# Mutating a minibinder against a DUF4829 domain

The starting design was a helical minibinder of 85 residues, set with its fourth and fifth helices against a DUF4829 domain-containing protein from an unclassified Allobranchiibius.

Target sequence: MTLAAGAGYFVPLHVPHKTVALPVTTASPTDVLNTYVRAINDRDYSTANALLLGGTGLENHGWFDAPSIKHLKVTHVTGPYSGARDPTSSVTDYKQVVEVDTEAHFDHWPGGNDGQKMWSYYLARNANTQPWRVVAQGQA

Starting binder: MSEAERAKEEFKRLAKSGDIEELARWARENPEAFARALRELYPDRQDARENLTALIRAFAAARDPEERELLRDRLQRLIRFLDRN

A model of the two together, with the target as the first chain:
């Protein structure tokens, strides 16, 4: 949105963000997911994108089109399981995968996925000493 | 009853039963009826139709019991979500 207050100047349209701390290395898959979602909602895309291992991250958005994930509720957690056992989620190269199923209300989400959705997140790692990271996600 | 109505009712019966094996077998043996049922049940939800189709096909093709259980559980959860939304 361009400010039209008659001030005679142009103000760039940016959504202010808050800094969200990265999770500790030992954080659970659901703790990592909650941090990822908080980072998106707080417009800290540096943190949100650092929690991804694949896919295209989010970039800064204007005031009226910034993506948000509201009222996120974890409805089921599956795993850990070997990614080689999952033919449908693009996780075959990971030794440990956790599927976190959620329901949430999406606003301004890329690809036109606004509204109440079931959204699944796949967190993965290849050793117990590695942090969990989001490697895939999507509407179920 | 029309073919579309029969297909829709058969999908609903199988989904309500929870017998994912029978649902997948029916969909494989009756691919046109399966596709028609999804379009009748979920006309405005193309992503749901595509996801249901992909999961049912993956379940039918999976040989490993652990892969089949993963896919069965995922499919059941998607069906329950769609039923209440």
């Amino acid at each position: 949105m361009t400010l039209a207050a008659g001030a005679g100047y142009f103000v760039p349209l940016h959504v202010p963000h808050k800094t969200v701390a990265l999770p500790v290395t030992t954080a659970s898959p659901t703790d990592v997911l909650n941090t990822y979602v908080r980072a998106i909602n707080d417009r800290d895309y540096s943190t949100a994108n650092a929690l991804l291992l694949g896919g295209t991250g989010l970039e800064n958005h204007g005031w009226f089109d910034a993506p948000s994930i509201k009222h996120l509720k974890v409805t089921h957690v599956t795993g850990p399981y070997s990614g080689a056992r999952d033919p449908t989620s693009s996780v075959t190269d990971y030794k440990q995968v956790v599927e976190v199923d959620t329901e949430a209300h999406f606003d301004h989400w890329p690809g036109g996925n606004d509204g109440q959705k079931m959204w699944s997140y796949y967190l993965a790692r290849n050793a117990n000493t590695q942090p969990w990271r989001v490697v895939a996600q999507g509407q179920a | 009853m029309s073919e579309a109505e029969r297909a829709k009712e058969e999908f609903k019966r199988l989904a309500k039963s929870g017998d994912i094996e029978e649902l997948a077998r029916w969909a494989r043996e009756n691919p046109e009826a399966f596709a028609r049922a999804l379009r009748e049940l979920y006309p405005d939800r193309q992503d749901a139709r595509e996801n249901l189709t992909a999961l049912i096909r993956a379940f039918a093709a999976a040989r490993d019991p652990e892969e089949r259980e993963l896919l069965r559980d995922r499919l059941q959860r998607l069906i329950r979500f769609l039923d209440r939304n």

The structures and binding effects described here were computed, and experiments might show something different.

Helix 5 ran across the target's strands and a neighbouring loop. At one end, binder Glu66 and Glu67 lay against target Arg85, while the binder's Leu70 and Leu71 covered the target's Tyr81, Asp86 and Pro87. Midway, binder Arg74 and Arg77 paired with target Asp86, Glu99 and Asp101. Further along, binder Leu78, Phe81 and Arg84 met target Ala140, Met118 and Glu103, respectively. From helix 4, Asp47 and Asn51 hydrogen-bonded to target Gln139.

Each trial mutated the binder and was compared with the template, meaning the best design up to that point.

## Trial 1: A54K

Binder Ala54, on helix 4, had no steady contact with the target. With lysine there, the design ranked higher and became the template. Lys54 lay against target Thr88, so the longer side chain probably bridged a gap that a methyl group could not.

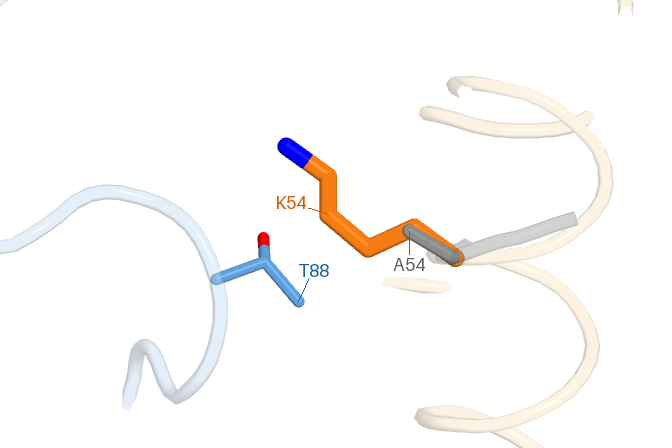
A54K beside target Thr88, with the old side chain gray, the new one orange and target residues blue. The close-ups each come from a single predicted structure, whose polar contacts are dashed; the text counts only contacts that most of the models share.

## Trial 2: R74E

Binder Arg74 formed salt bridges with target Asp86 and Glu99 and hydrogen bonds with Tyr81, Thr88 and Ser89. Glutamate was predicted to be severely deleterious and was discarded. The model could no longer place the binder reliably, presumably because the arginine's network was gone and an acid now faced acids.

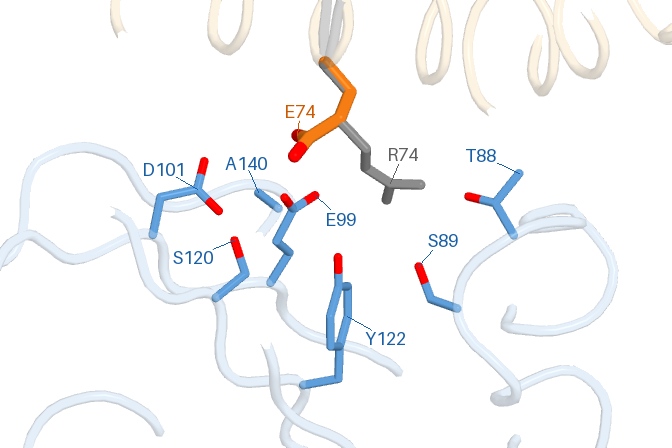
R74E overlaid on the template's pose, near target Thr88, Ser89, Glu99 and Asp101.

## Trial 3: F81L

The ring of binder Phe81 rested on target Glu103, Lys117 and Met118. Leucine left the ranking essentially unchanged, and phenylalanine stayed. Leu81 kept only the Met118 contact, suggesting that the ring's wider coverage added little.

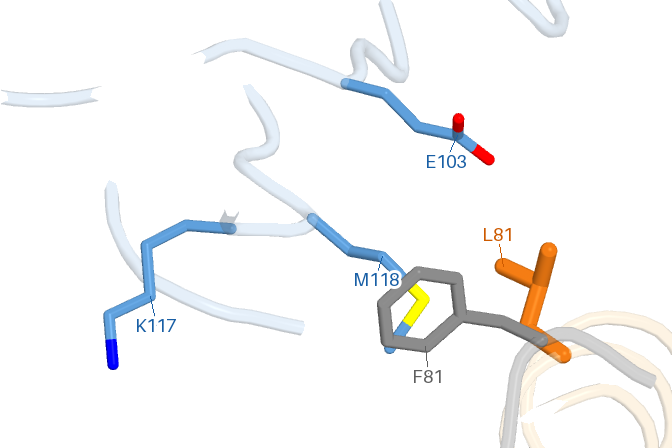
F81L with target Glu103, Lys117 and Met118.

## Trial 4: N51Y/L71Y/L78V

Binder Asn51 hydrogen-bonded to the backbone of target Gln139, while the binder's Leu71 touched target Pro87 and its Leu78 touched Ala140. Together the mutations were predicted to be neutral, and none was kept. The new Tyr51 met target Ala140, Val78 met Met118 and Ala140, and Tyr71 reached Thr88, which binder Lys54 and Leu55 no longer touched. Gains and losses may have cancelled.

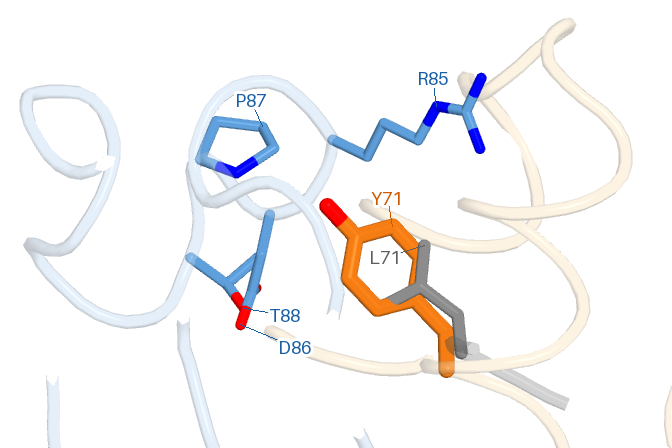
L71Y beside target Arg85, Asp86, Pro87 and Thr88.

## Trial 5: R77Q

Binder Arg77 paired with target Glu99 and Asp101 and hydrogen-bonded to His76 and Thr78. The glutamine variant ranked worse and was dropped. Gln77 merely leaned on target His76. Binder Asp73 gained a hydrogen bond to that histidine, but this apparently could not make up for the lost salt bridges.

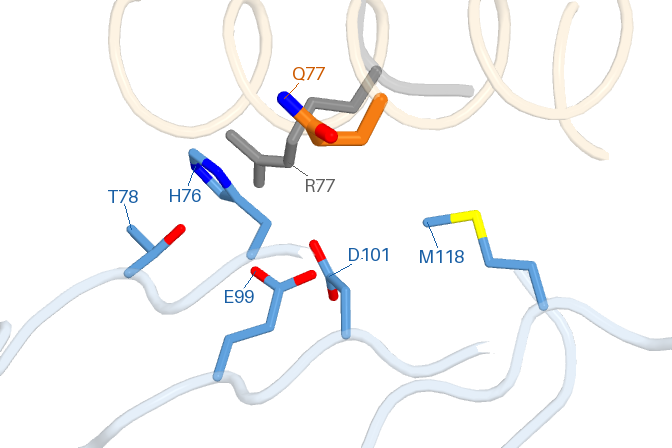
R77Q with target His76, Thr78, Glu99 and Asp101.

## Trial 6: L55N

Binder Leu55, on helix 4, sat against target Thr88. With asparagine the modelled interaction got stronger, and the mutation joined A54K in the template. Asn55 kept the contact and added a hydrogen bond to Thr88, plausibly a better match for a polar loop residue. Elsewhere, binder Leu78 picked up target Met118, and Arg74 lost its bond to target Tyr81.

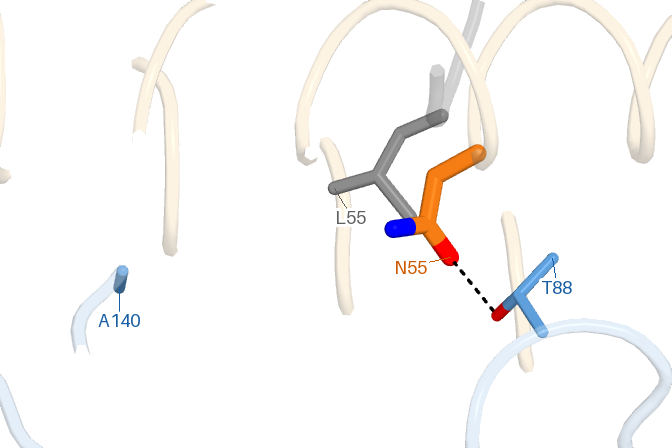
L55N with target Thr88 and Ala140.

## Trial 7: K54G

In this template, binder Lys54 both touched target Thr88 and hydrogen-bonded to its backbone. Glycine made the design less likely to bind, by the model, so lysine remained. Gly54 hardly reached Thr88. As with the original alanine, length seemed to be what was missing, and glycine may also have loosened the helix.

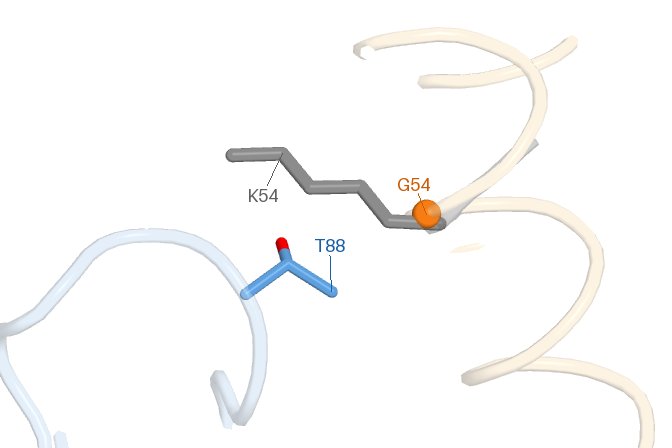
K54G beside target Thr88.

## Trial 8: R74L

Binder Arg74 still engaged target Asp86, Glu99, Thr88 and Ser89. Leucine ranked far lower and was set aside, with no trustworthy binding pose. Since leucine is uncharged, repulsion could not be the whole explanation for the glutamate result. Losing the arginine's polar interactions appeared to be enough.

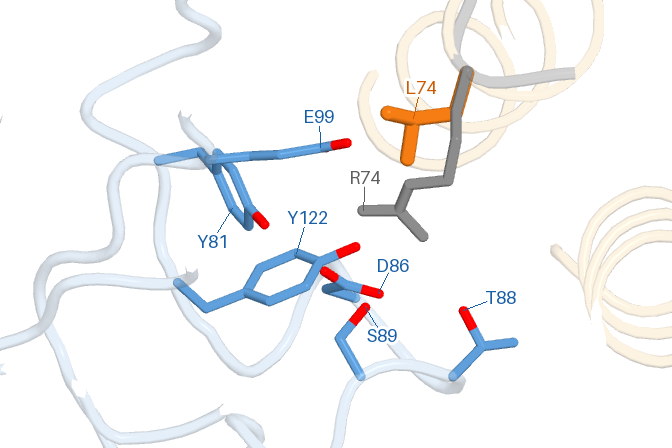
R74L overlaid on the template's pose, among target Asp86, Thr88, Ser89 and Glu99.

## Trial 9: L78M

Binder Leu78 lay between target Met118 and Ala140. Methionine made no appreciable difference to the ranking and was not adopted. Met78 held only Ala140, and binder Asp64 lost its salt bridge to target Arg85, while Asn51 regained its bond to the target's Gln139 backbone. The exact hydrophobic shape at binder position 78 seemed to matter little.

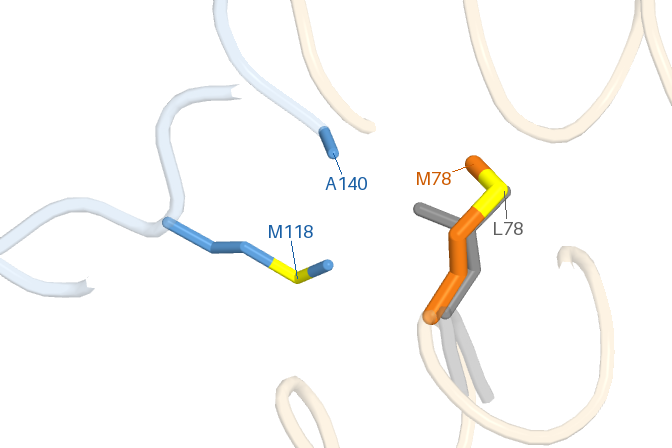
L78M with target Met118 and Ala140.

## Trial 10: F81K

Binder Phe81, still spanning target Glu103, Lys117 and Met118, was changed to lysine. The predicted effect was neutral, and the template stood. Lys81 stayed on Met118 and formed a salt bridge with target Asp101. Like leucine, it offered an aliphatic surface to the methionine, which may have been all this position required.

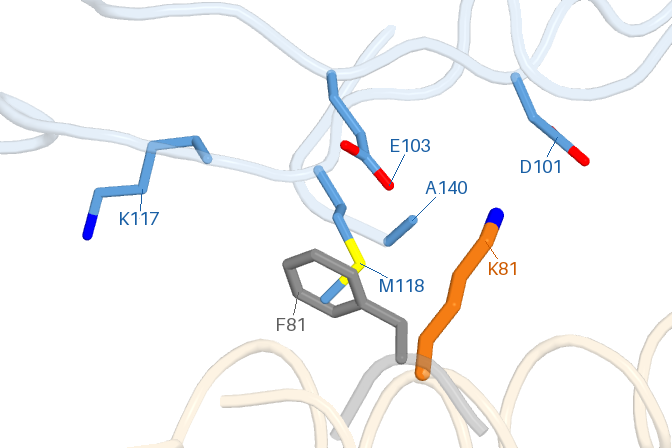
F81K with target Asp101, Glu103, Lys117 and Met118.

## Trial 11: R77F

Phenylalanine replaced binder Arg77, the partner of target His76, Thr78, Glu99 and Asp101. The modelled interaction became much weaker, and arginine was retained. The ring settled against target Thr75, His76 and Asp101 but could supply neither salt bridges nor side-chain hydrogen bonds. Glutamine had also lacked the charge, and pressing a hydrophobic ring against a carboxylate may have cost more still.

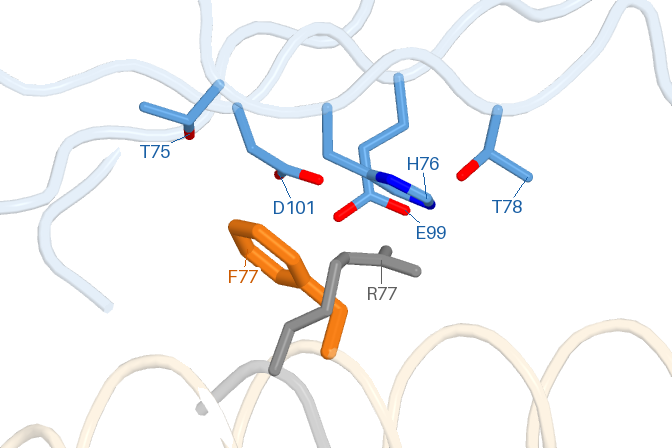
R77F with target Thr75, His76, Glu99 and Asp101.

## Trial 12: N51F

In the template, binder Asn51 only grazed target Gln139 and Ala140. Phenylalanine ranked lower and was not kept. Phe51 rested on Ala140, so the contacts did not explain the decline. Tyrosine had made the same contact in a neutral combination, which left no simple rule about aromatic rings here.

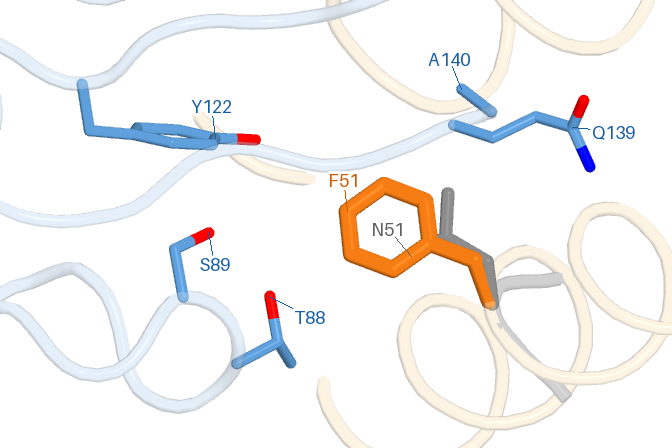
N51F near target Tyr122, Gln139 and Ala140.

## Trial 13: E67D/L78K/R84Y

Binder Glu67 touched target Pro87, Leu78 touched Met118 and Ala140, and Arg84 paired with Glu103. The triple mutant was much less likely to bind, by the model, and was discarded. Its Asp67 paired with target Arg85, and Lys78 bonded to Glu99, Ser120 and the Ala140 backbone. However, Tyr84 found no steady partner, and binder Leu70 and Leu71 lost target Asp86 and Pro87. Those losses may have outweighed the new bonds, though no single mutation could be blamed.

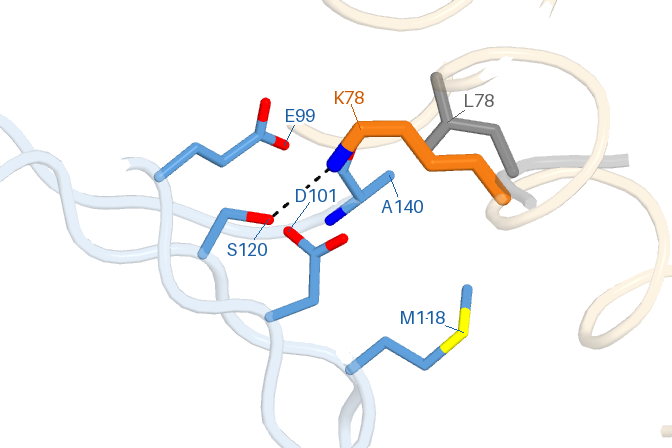
L78K with target Glu99, Met118, Ser120 and Ala140.

## Trial 14: R74K

Lysine preserved the charge of binder Arg74, which bridged target Asp86 and Glu99 and bonded to Thr88 and Ser89. The variant ranked far worse, so arginine stayed. Lys74 kept Glu99 but left the loop for target Ser120, Tyr122 and Ala140. Charge alone seemed insufficient: the broad guanidinium group can probably hold loop and strand at once, as a single amino group cannot.

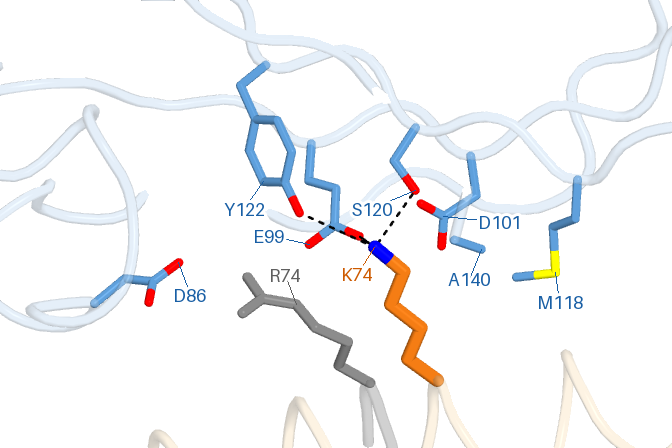
R74K with target Asp86, Glu99, Ser120 and Tyr122.

## Trial 15: N51Q/R74A/L78Y

These mutations replaced binder Asn51, lightly touching target Gln139 and Ala140; Arg74, paired with Asp86 and Glu99; and Leu78, on Met118 and Ala140. The combination was predicted to be strongly deleterious and went no further. No dependable pose emerged. Given the single mutants, losing Arg74 could account for this, leaving the other two changes unjudged.

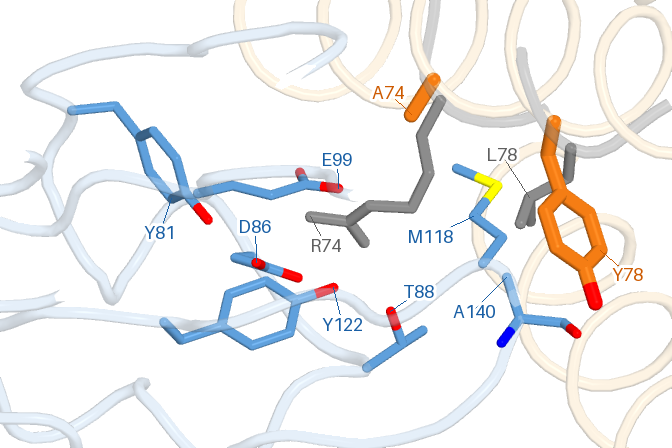
R74A and L78Y overlaid on the template's pose, near target Asp86, Glu99, Met118 and Ala140.

## Trial 16: R49I/L78A/F81W

Binder Arg49, on helix 4, had no steady target contact. The binder's Leu78 touched target Met118 and Ala140, and its Phe81 covered Glu103, Lys117 and Met118. This set ranked better, and all three mutations entered the template. Neither Ile49 nor Ala78 held a steady contact, Trp81 kept the phenylalanine's partners, and binder Ala48 newly touched target Gln139. A smaller residue may have made room for the larger ring a helical turn away, but the individual contributions were not separated.

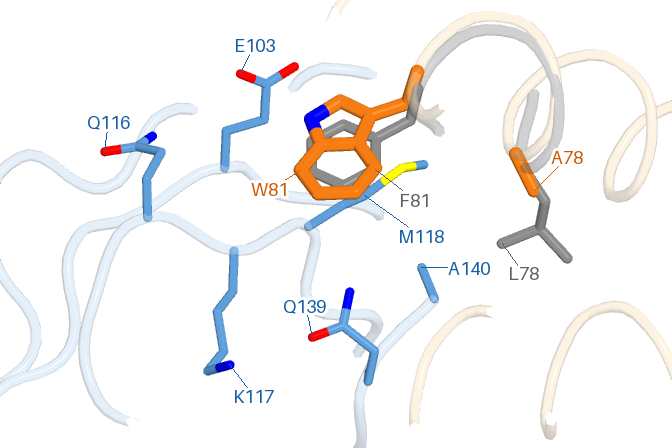
F81W and L78A with target Glu103, Lys117, Met118 and Ala140.

## Trial 17: L70E

Binder Leu70 nestled against target Tyr81 and Asp86. Glutamate sent the ranking far lower, and leucine was retained. The binder's position became uncertain, probably because the mutation both removed a hydrophobic contact with the tyrosine and brought a negative charge beside Asp86.

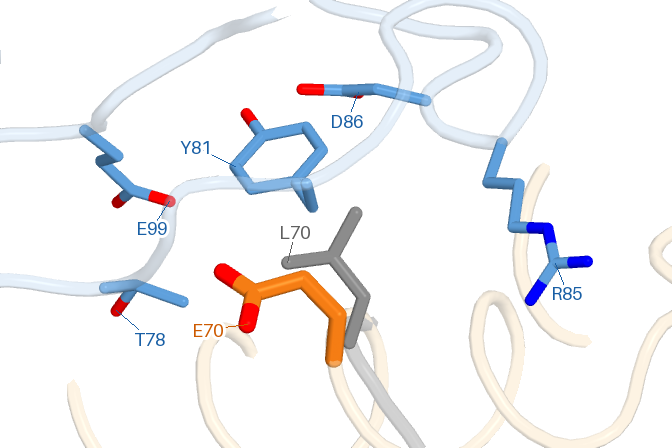
L70E overlaid on the template's pose, near target Tyr81, Arg85, Asp86 and Glu99.

## Trial 18: N85Q

Asn85, the binder's C-terminal residue, had no steady contact with the target. Glutamine was predicted to be beneficial and was carried forward. Gln85 made no steady contact either. Binder Arg45 gained a hydrogen bond to the backbone of target Gln116, though it also approached the like-charged Lys117. The contacts gave no direct explanation for the improvement.

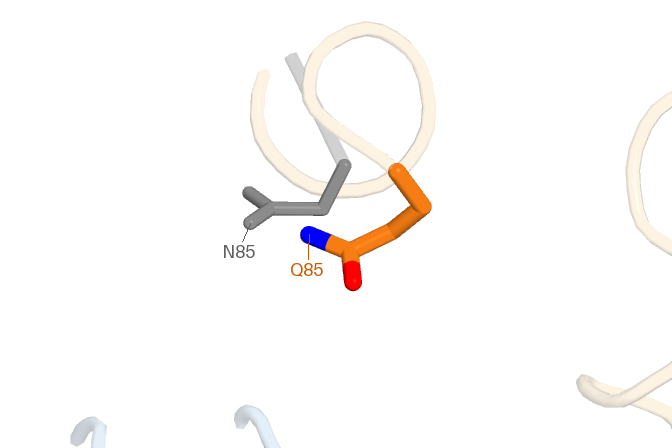
N85Q, with no target residue close enough to be drawn.

## Trial 19: D47R/D64E/A78L

Binder Asp47 rested on target Gln139, Asp64 paired with Arg85, and Ala78 just brushed Met118 and Ala140. With all three changed, the modelled interaction got weaker, and the template was kept. The new Arg47 bonded to the backbone of target Gly111 and Leu78 touched Ala140, but Glu64 lost Arg85. Binder Arg45, Ala48 and Trp81 also lost target Gln116, Gln139 and Glu103, respectively. Any of these losses could have contributed.

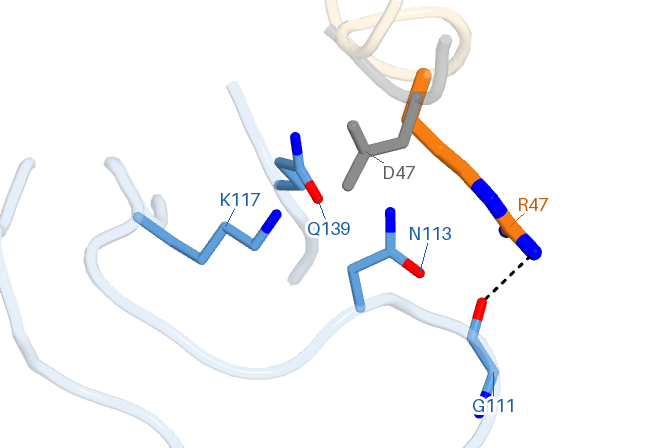
D47R with target Gly111, Asn113, Lys117 and Gln139.

## The resulting design

The best design overall came from trial 18 and carried R49I/A54K/L55N/L78A/F81W/N85Q. It ranked far higher than the start, and its interface was predicted with confidence.

Final binder: MSEAERAKEEFKRLAKSGDIEELARWARENPEAFARALRELYPDRQDAIENLTKNIRAFAAARDPEERELLRDRLQRAIRWLDRQ

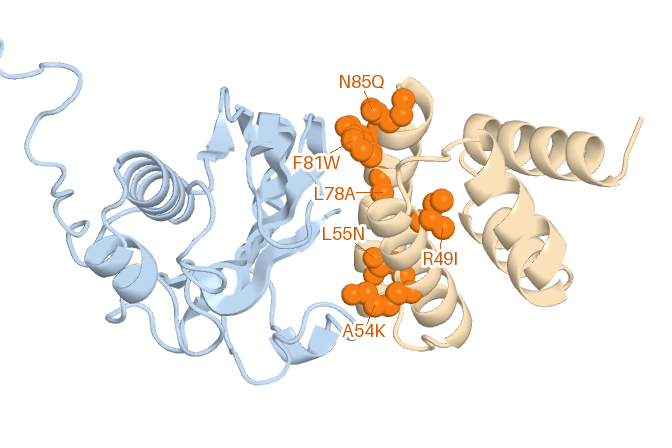
The final complex, with the target pale blue, the binder pale orange and side chains that differ from the start as orange spheres.

## What this target wants from a binder

Above all, the predictions favored two arginines on helix 5, facing the target's acidic patch. Binder Arg74 tied target Asp86, Thr88 and Ser89 to Glu99, and even lysine could not stand in for it. Binder Arg77 paired with target Glu99 and Asp101, where neither an amide nor an aromatic ring served as well. Nearby, the model preferred leucine at binder position 70, against target Tyr81, and strongly disfavored an acid.

On helix 4, the favored side chains reached target Thr88 and hydrogen-bonded to it: lysine at position 54 over alanine or glycine, and asparagine at 55 over leucine. At binder position 51, asparagine fared better than phenylalanine.

Binder positions 78 and 81, near target Met118, were more forgiving. Methionine was tolerated at the first and leucine or lysine at the second, while Ala78 and Trp81 were favored only as part of a set with Ile49. At the edges, binder Asp64 and Glu66 paired with target Arg85, and Arg84 with Glu103, but none was tested alone.

The predictions thus favored keeping the arginines and Leu70 intact and adding polar contacts around target Thr88, while avoiding negative charge beside target Asp86 and Glu99 or hydrophobic replacements for their arginine partners.